# Fitting a nanobody to the strands and helices of a bacterial endonuclease

The site on this bacterial endonuclease posed a problem of mixed chemistry. Its strands and neighbouring helices set aromatic rings beside acidic and other polar side chains. A binder covering such a surface has to bury the rings without leaving the polar groups short of water or hydrogen-bond partners.

Target sequence: MFNHNYYVYFLTNFKKTTIYIGVTNDMDRRLNEHNTEPKGFTNKYNCKYLIYFEHYSNVNQAIDREKQLKKWSRKKKEWLISTTNLEWNFLNDDFLGD

Starting nanobody (VHH): QVQLQESGGGLVQAGGSLRLSCAASGRIFVVLAYGWYRQAPGKEREFVATITVTGRIKYADSVKGRFTISRDNAKNTVYLQMNSLKPEDTAVYYCAATINAGSSWSTDAKYVSYWGQGTQVTVSS

Predicted complex (target, then binder):
């Protein structure tokens, strides 16, 4: 892959009760996969709403960060989200466009 | 937490070109979008161009076809290529970074999280 776009991201369900953490090199595609896969993660856990992300140009930085964040308590993850998205607005349209 | 440093401004004749640069540093991994805004004396700061970290781009109608925004992720730098410059393009140009999500990606300056110091562009007739 020649692009330098790696994302560590948090998804939640509509009621904002669950946090899923992932990493991808293509956020647009990954969000579409979460919306459209009939038997994938979004169907099983209903976690398709993007609420937080970090962008890195180095894949190892993104992978290491994802591993770190998965070890954090729920409260610490909530604090991190609040630093950029206190209201937990769904950010999907910012990436998917019109 | 995000620092933005513009460069590349100057004096240019109408019809000419300039390329502005904006170097970003600090907590840049949370930036949603970068943009350029401009402010002429006695006027409100107006939107020029924006680019999201996924590469989605929007331009003000007044600059479409003449200005191009781009980003170099490895250098953490955003560019504004300005061609076919007109006297009405004369302004202080500001680099902008947005980290806080609104209800949608917006061109309104009130949603900008961090501003650069500005660089003067002057287009003589």
């Amino acid at each position: 892959m020649f692009n330098h776009n790696y994302y560590v991201y948090f998804l939640t369900n509509f009621k904002k009760t669950t946090i899923y953490i992932g990493v991808t090199n293509d956020m647009d595609r990954r969000l579409n996969e979460h919306n459209t896969e009939p038997k994938g993660f979004t169907n099983k856990y209903n976690c398709k709403y993007l609420i937080y992300f970090e962008h890195y140009s180095n894949v190892n930085q993104a992978i290491d960060r994802e591993k770190q964040l998965k070890k954090w308590s729920r409260k610490k993850k909530e604090w991190l989200i609040s630093t950029t998205n206190l209201e937990w607005n769904f950010l999907n349209d910012d990436f998917l466009g019109d | 937490q995000v620092q933005l440093q513009e460069s590349g401004g100057g004096l240019v004749q109408a019809g000419g070109s300039l390329r502005l640069s904006c170097a970003a540093s600090g907590r840049i991994f949370v930036v949603l979008a970068y943009g350029w805004y401009r402010q002429a004396p006695g006027k409100e700061r107006e939107f020029v161009a924006t680019i999201t970290v996924t590469g989605r781009i929007k331009y003000a109608d007044s600059v479409k076809g003449r200005f191009t925004i781009s980003r170099d992720n490895a250098k953490n730098t955003v560019y504004l290529q300005m061609n076919s410059l007109k006297p009405e393009d004369t302004a202080v140009y500001y680099c902008a970074a947005t980290i806080n999500a609104g209800s949608s990606w917006s061109t309104d300056a009130k949603y900008v999280s961090y501003w650069g110091q500005g660089t003067q562009v002057t287009v003589s007739s």

All structures and outcomes were computed rather than measured, with each sequence change judged from a prediction of the interface. Every mutant was compared with the template, meaning the best design up to that point, and replaced it only by ranking higher. Numbering runs sequentially along each chain, without an antibody scheme, and residues belong to the nanobody unless marked as the target's.

## CDR1 and the target's aromatic rings

The mutation L32->F ranked higher than the start and became the template. In CDR1, leucine had rested against target F53, D94 and F95, where a strand lay beside a helix. Phenylalanine kept those neighbours, while V53 in CDR2 gained packing against target Y7. The larger, flat side chain probably fitted the two target rings more fully.

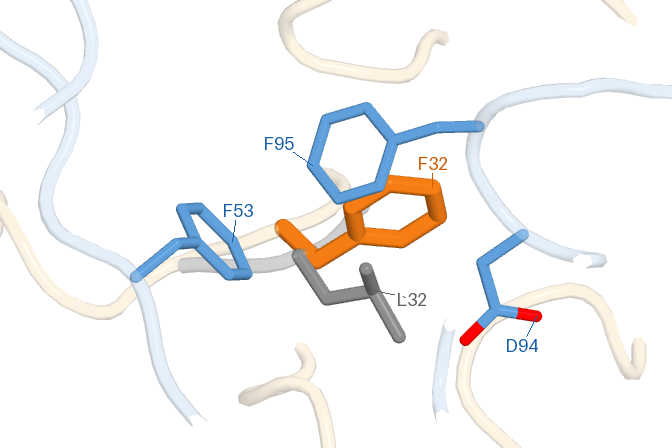
L32->F beside target F53, D94 and F95, with the old side chain in gray, the new one in orange and target residues in blue. Only one of the repeated predictions is pictured each time, with dashes for its possible hydrogen bonds; the text goes by what most predictions agree on, which may be fewer bonds.

F29->Y left the ranking about the same, so phenylalanine stayed. Both rings lay against target E54 and Y56, and both residues made a main-chain hydrogen bond to the backbone of target H55. The added hydroxyl found no new partner.

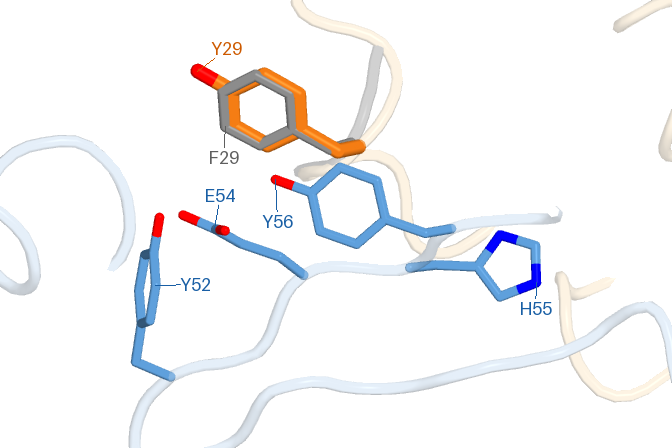
F29->Y with target Y52, E54, H55 and Y56.

## CDR2 and CDR3 around target D94 and F95

With R56->N in CDR2, the mutant ranked level with the template and was set aside. Arginine had hydrogen-bonded to the backbone of target L96, whereas the shorter asparagine only grazed target D94. That bond apparently contributed little.

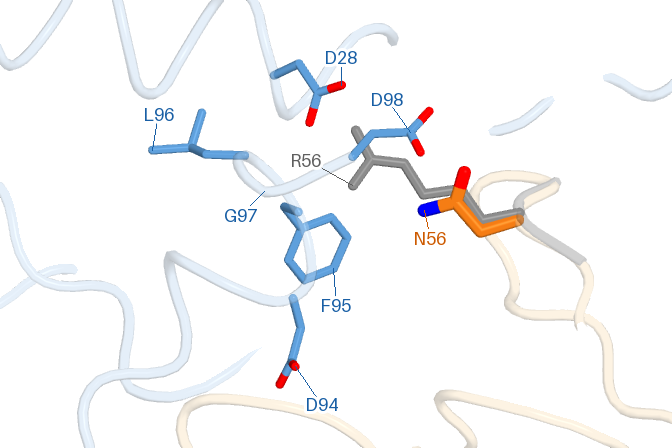
R56->N near target D28 and the stretch from D94 to D98.

In CDR3, S104->G ranked higher and was carried forward. Neither residue did more than brush target D94, but N100 now packed against that aspartate. Glycine allows backbone angles that other residues disfavor, so it may have helped the loop settle onto the target.

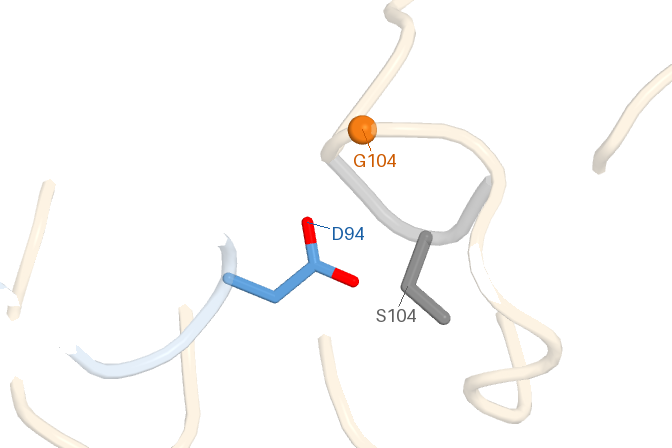
S104->G beside target D94, with the old binder laid onto the new pose.

Back in CDR2, T54->S made no real difference to the ranking, and threonine remained. Serine lay against target F95 just as threonine had, suggesting that the extra methyl group was dispensable.

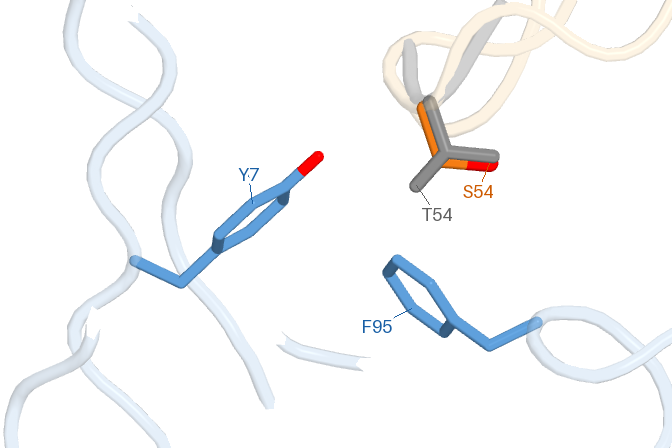
T54->S with target Y7 and F95.

At the same position, T54->R ranked lower and was dropped. Arginine still touched target F95, and it added a hydrogen bond to that residue's backbone and a salt bridge with target D28. In CDR3, however, N100 and the backbone of W105 both lost hydrogen bonds to target D94. Those losses may have outweighed the local gains, a reason to inspect the whole interface after any mutation.

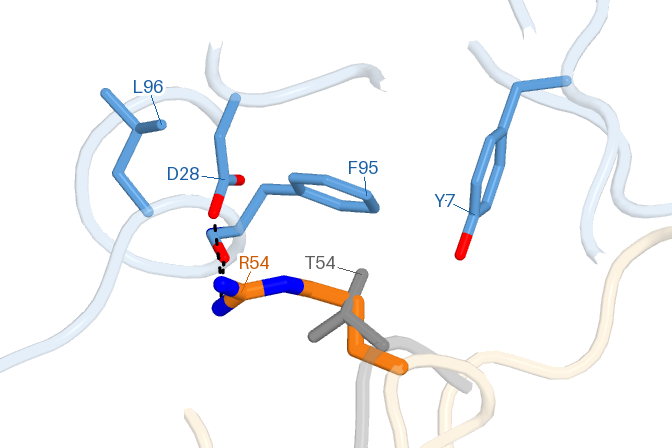
T54->R among target Y7, D28, F95 and L96.

## CDR1 along the target strand

F29->R ranked about equal to the template and was not kept. Arginine preserved the packing against target E54 and Y56 and the main-chain pairing with target H55, adding a further hydrogen bond to that backbone. Nearby, R27 gained a hydrogen bond to target Y52, and V30 packed against the same tyrosine. The richer network brought no clear benefit.

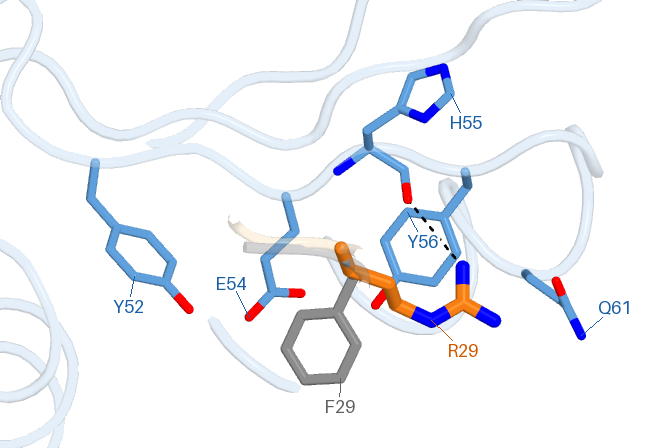
F29->R with target Y52, E54, H55, Y56 and Q61.

The F29->H mutant ranked higher and took over as template. Histidine retained the contacts of phenylalanine and added a hydrogen bond to the backbone of target H55. Again R27 and V30 engaged target Y52, and framework N73 met target N3, although packing was lost between V53 and target Y7 and between N100 and target F53. A compact polar ring may suit this partly polar strand, but arginine had made much the same bonds, so the contacts did not fully explain the gain.

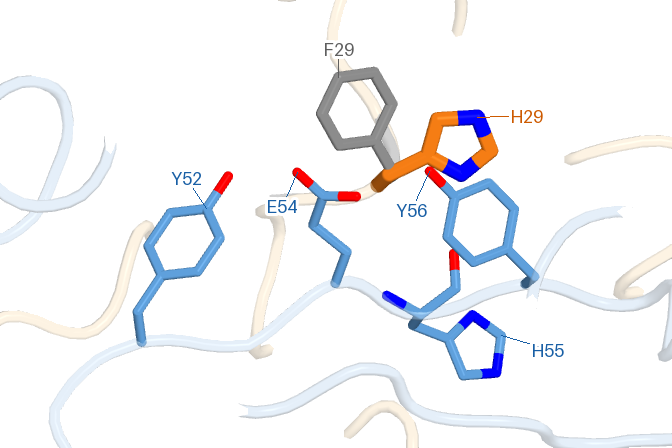
F29->H alongside target Y52, E54, H55 and Y56.

F32->D ranked far lower and was discarded. Phenylalanine had nestled against target F53, D94 and F95, while the mutant could not be placed reliably on the target. A likely cause was the cost of putting a negative charge among aromatic rings and beside another aspartate.

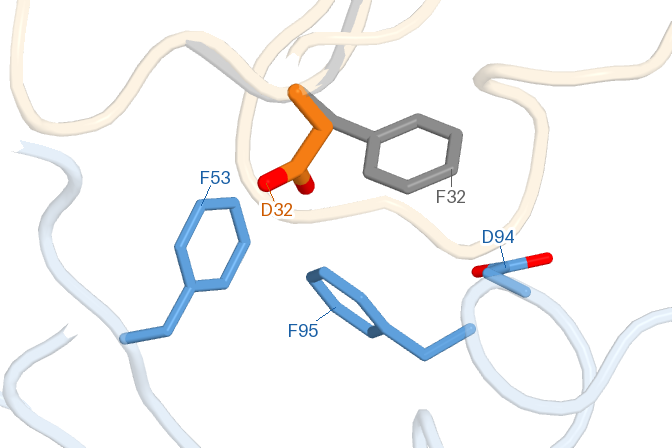
F32->D with target F53, D94 and F95, the mutant being laid onto the earlier design's pose.

One position earlier, V31->Y also ranked far lower, leaving valine in place. Valine had only skimmed target F53, and the tyrosine mutant gave no trustworthy model of the complex. So slight a contact could not explain the fall; perhaps the bulky ring disturbed the shape of CDR1.

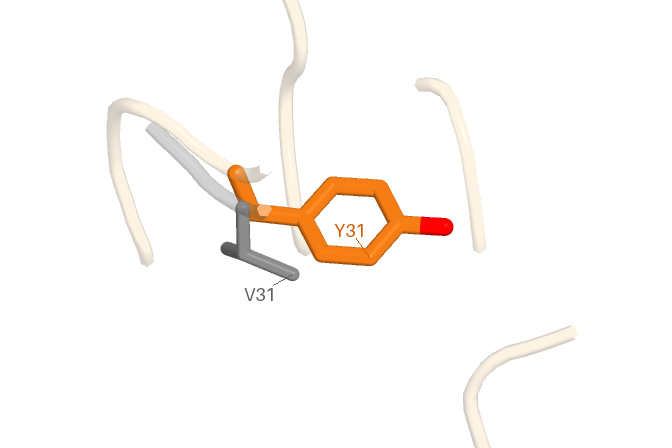
V31->Y, with no target residue close enough to be drawn.

The ranking was far lower for V30->G, which was rejected. Valine had packed against target Y52 on the strand and target T84 on a helix, but glycine made only glancing contact with target F53. R27 also lost its hydrogen bonds to target Y52 and T83, and T54 its packing against target Y7. The valine probably both filled space and steadied the loop.

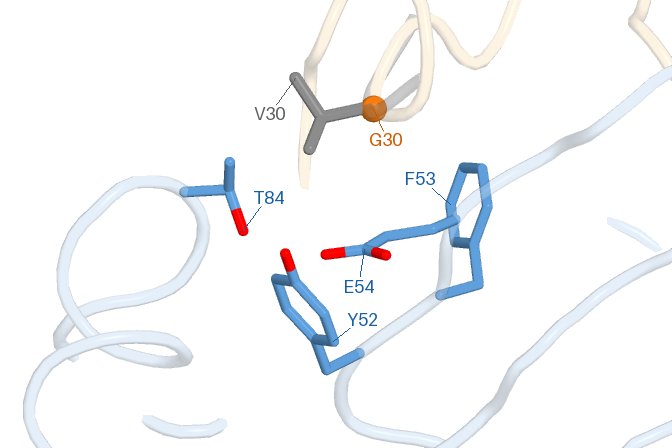
V30->G near target Y52, F53, E54 and T84.

H29->V ranked on a par with the template, so histidine was retained. Valine lacked the extra hydrogen bond but lay against target E54, H55 and Y56 and kept the main-chain pairing. Every residue tried here shared that pairing, which may explain the position's tolerance, since backbone bonds need no particular side chain.

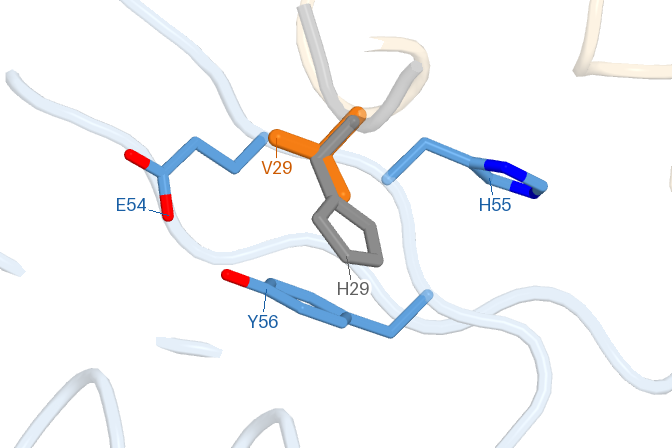
H29->V against target E54, H55 and Y56.

With F32->N the design ranked lower, and phenylalanine stayed. Packing against target F53, D94 and F95 dwindled to a faint touch on the first of these. The backbone of V53 lost its hydrogen bond to target Y7, though N73 gained one to target N3. Asparagine resembles aspartate without the charge, so comparing them suggested that losing the ring was costly and adding negative charge costlier still.

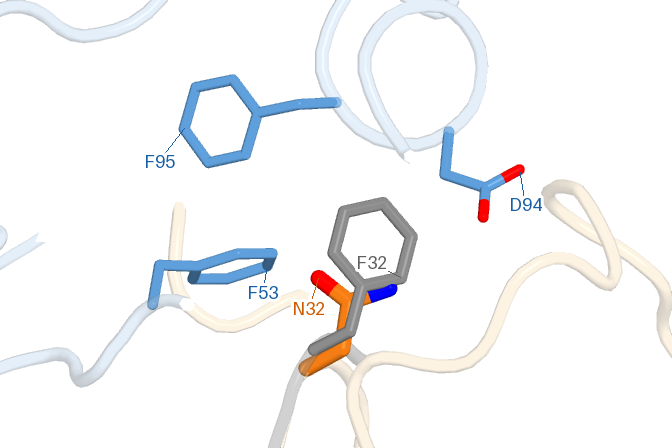
F32->N with target F53, D94 and F95.

## The loops on either side of the strand

Made together, T54->S in CDR2 and S103->G in CDR3 ranked higher, and both entered the template. Position 54 exchanged packing against target Y7 and F95 for target N5. G103 lightly touched target D94, where serine had made no lasting contact. Meanwhile N100 gained packing against target Y52 and F53 and a hydrogen bond to the latter's backbone. Lost were the packing of V30 against target Y52 and the hydrogen bonds from V53 to target Y7 and from N73 to target H4. A more pliable CDR3 was a plausible cause, since T54->S had been neutral in an earlier template, but S103->G was never tried alone and the credit belonged to the pair.

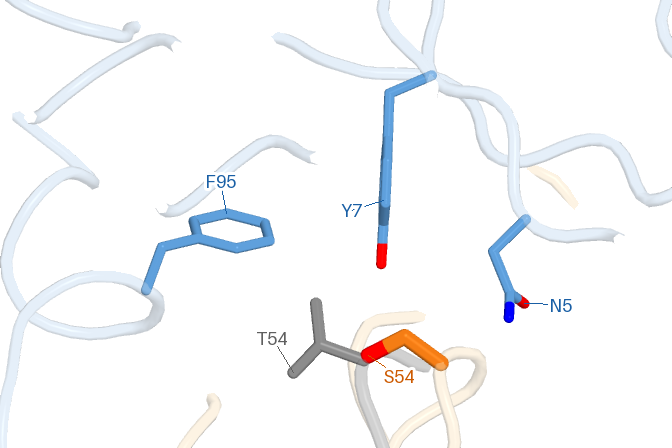
T54->S with target N5, Y7 and F95.

S54->Y ranked much the same and was not adopted. Tyrosine kept the contact with target N5 and also reached target F95. The position evidently had room for a large ring but gained little from it.

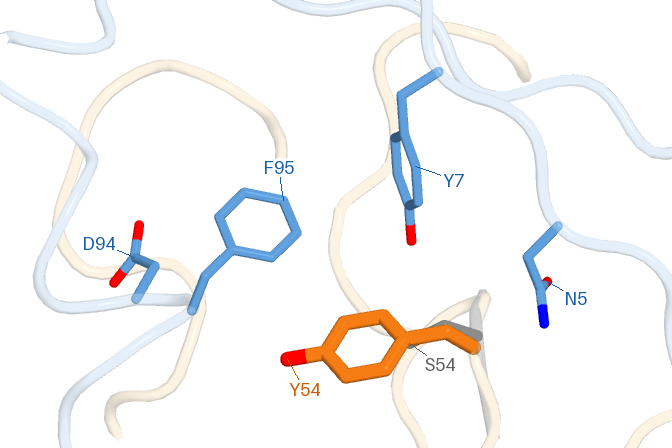
S54->Y among target N5, Y7, D94 and F95.

In CDR1, R27->Q left the rank essentially unchanged, and arginine remained. Its hydrogen bonds to target Y52 and T83 disappeared, and glutamine found no stable partner. Such bonds may do little more than replace bonds to water. Their loss was therefore unlikely to have been the main trouble with V30->G.

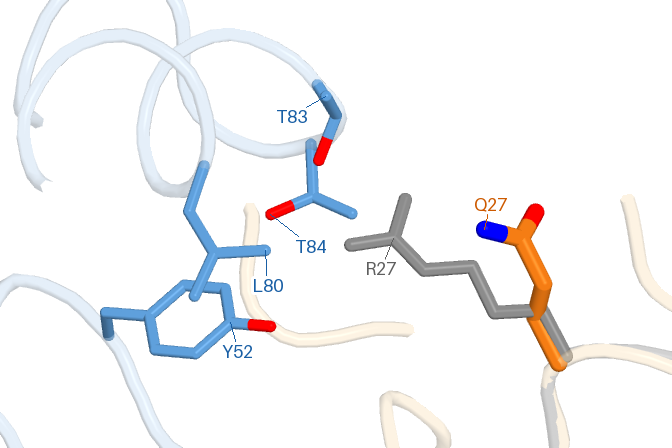
R27->Q near target Y52, L80, T83 and T84.

The CDR3 pair N100->Y and W105->G ranked far lower, and neither was kept. Asparagine had fitted against target Y52, F53 and T84, hydrogen-bonding to the F53 backbone and to T84. Tyrosine instead lay against target N89 and L91, with a hydrogen bond to the former. W105 had packed against target D94 and bonded to it through its backbone, whereas glycine scarcely reached it. A101 lost its backbone bond to target N89 while gaining contact with target D94, and N73 bonded to target N5. The loop seemed to have rearranged unfavorably, though either mutation or both could have been responsible.

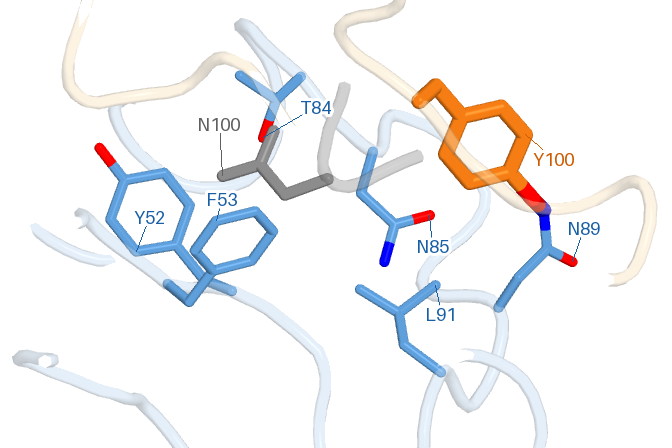
N100->Y with target Y52, F53, T84, N85, N89 and L91.

## The whole interface

The best design carried F29->H, L32->F, T54->S, S103->G and S104->G. It ranked far higher than the start, and its interface was predicted with confidence.

Its sequence: QVQLQESGGGLVQAGGSLRLSCAASGRIHVVFAYGWYRQAPGKEREFVATITVSGRIKYADSVKGRFTISRDNAKNTVYLQMNSLKPEDTAVYYCAATINAGGGWSTDAKYVSYWGQGTQVTVSS

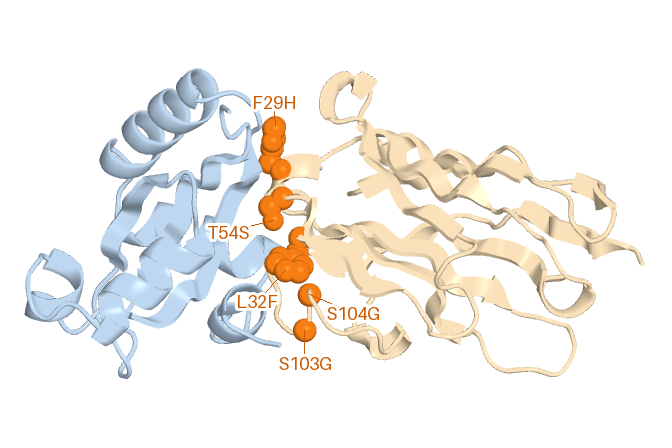
The whole final complex, with the target in pale blue, the nanobody in pale orange and side chains that differ from the start as orange spheres.

For this target, the predictions favored an interface anchored by CDR1: an aromatic ring at position 32 against target F53 and F95, a compact hydrophobic side chain at 30 beside target T84, and main-chain pairing between position 29 and target H55. Histidine served well at 29, with valine about equal. In CDR3 they favored glycines at 103 and 104, together with a small hydrogen-bonding asparagine at 100 and tryptophan at 105 by target D94, although those last residues were tested only jointly.

Positions 27 and 56 each accepted a neutral amide, and 54 accepted serine, threonine or tyrosine. The changes to avoid, for predicted binding, were a small polar or especially an acidic residue at 32, glycine at 30, a bulky ring at 31, arginine at 54, and tyrosine at 100 combined with glycine at 105.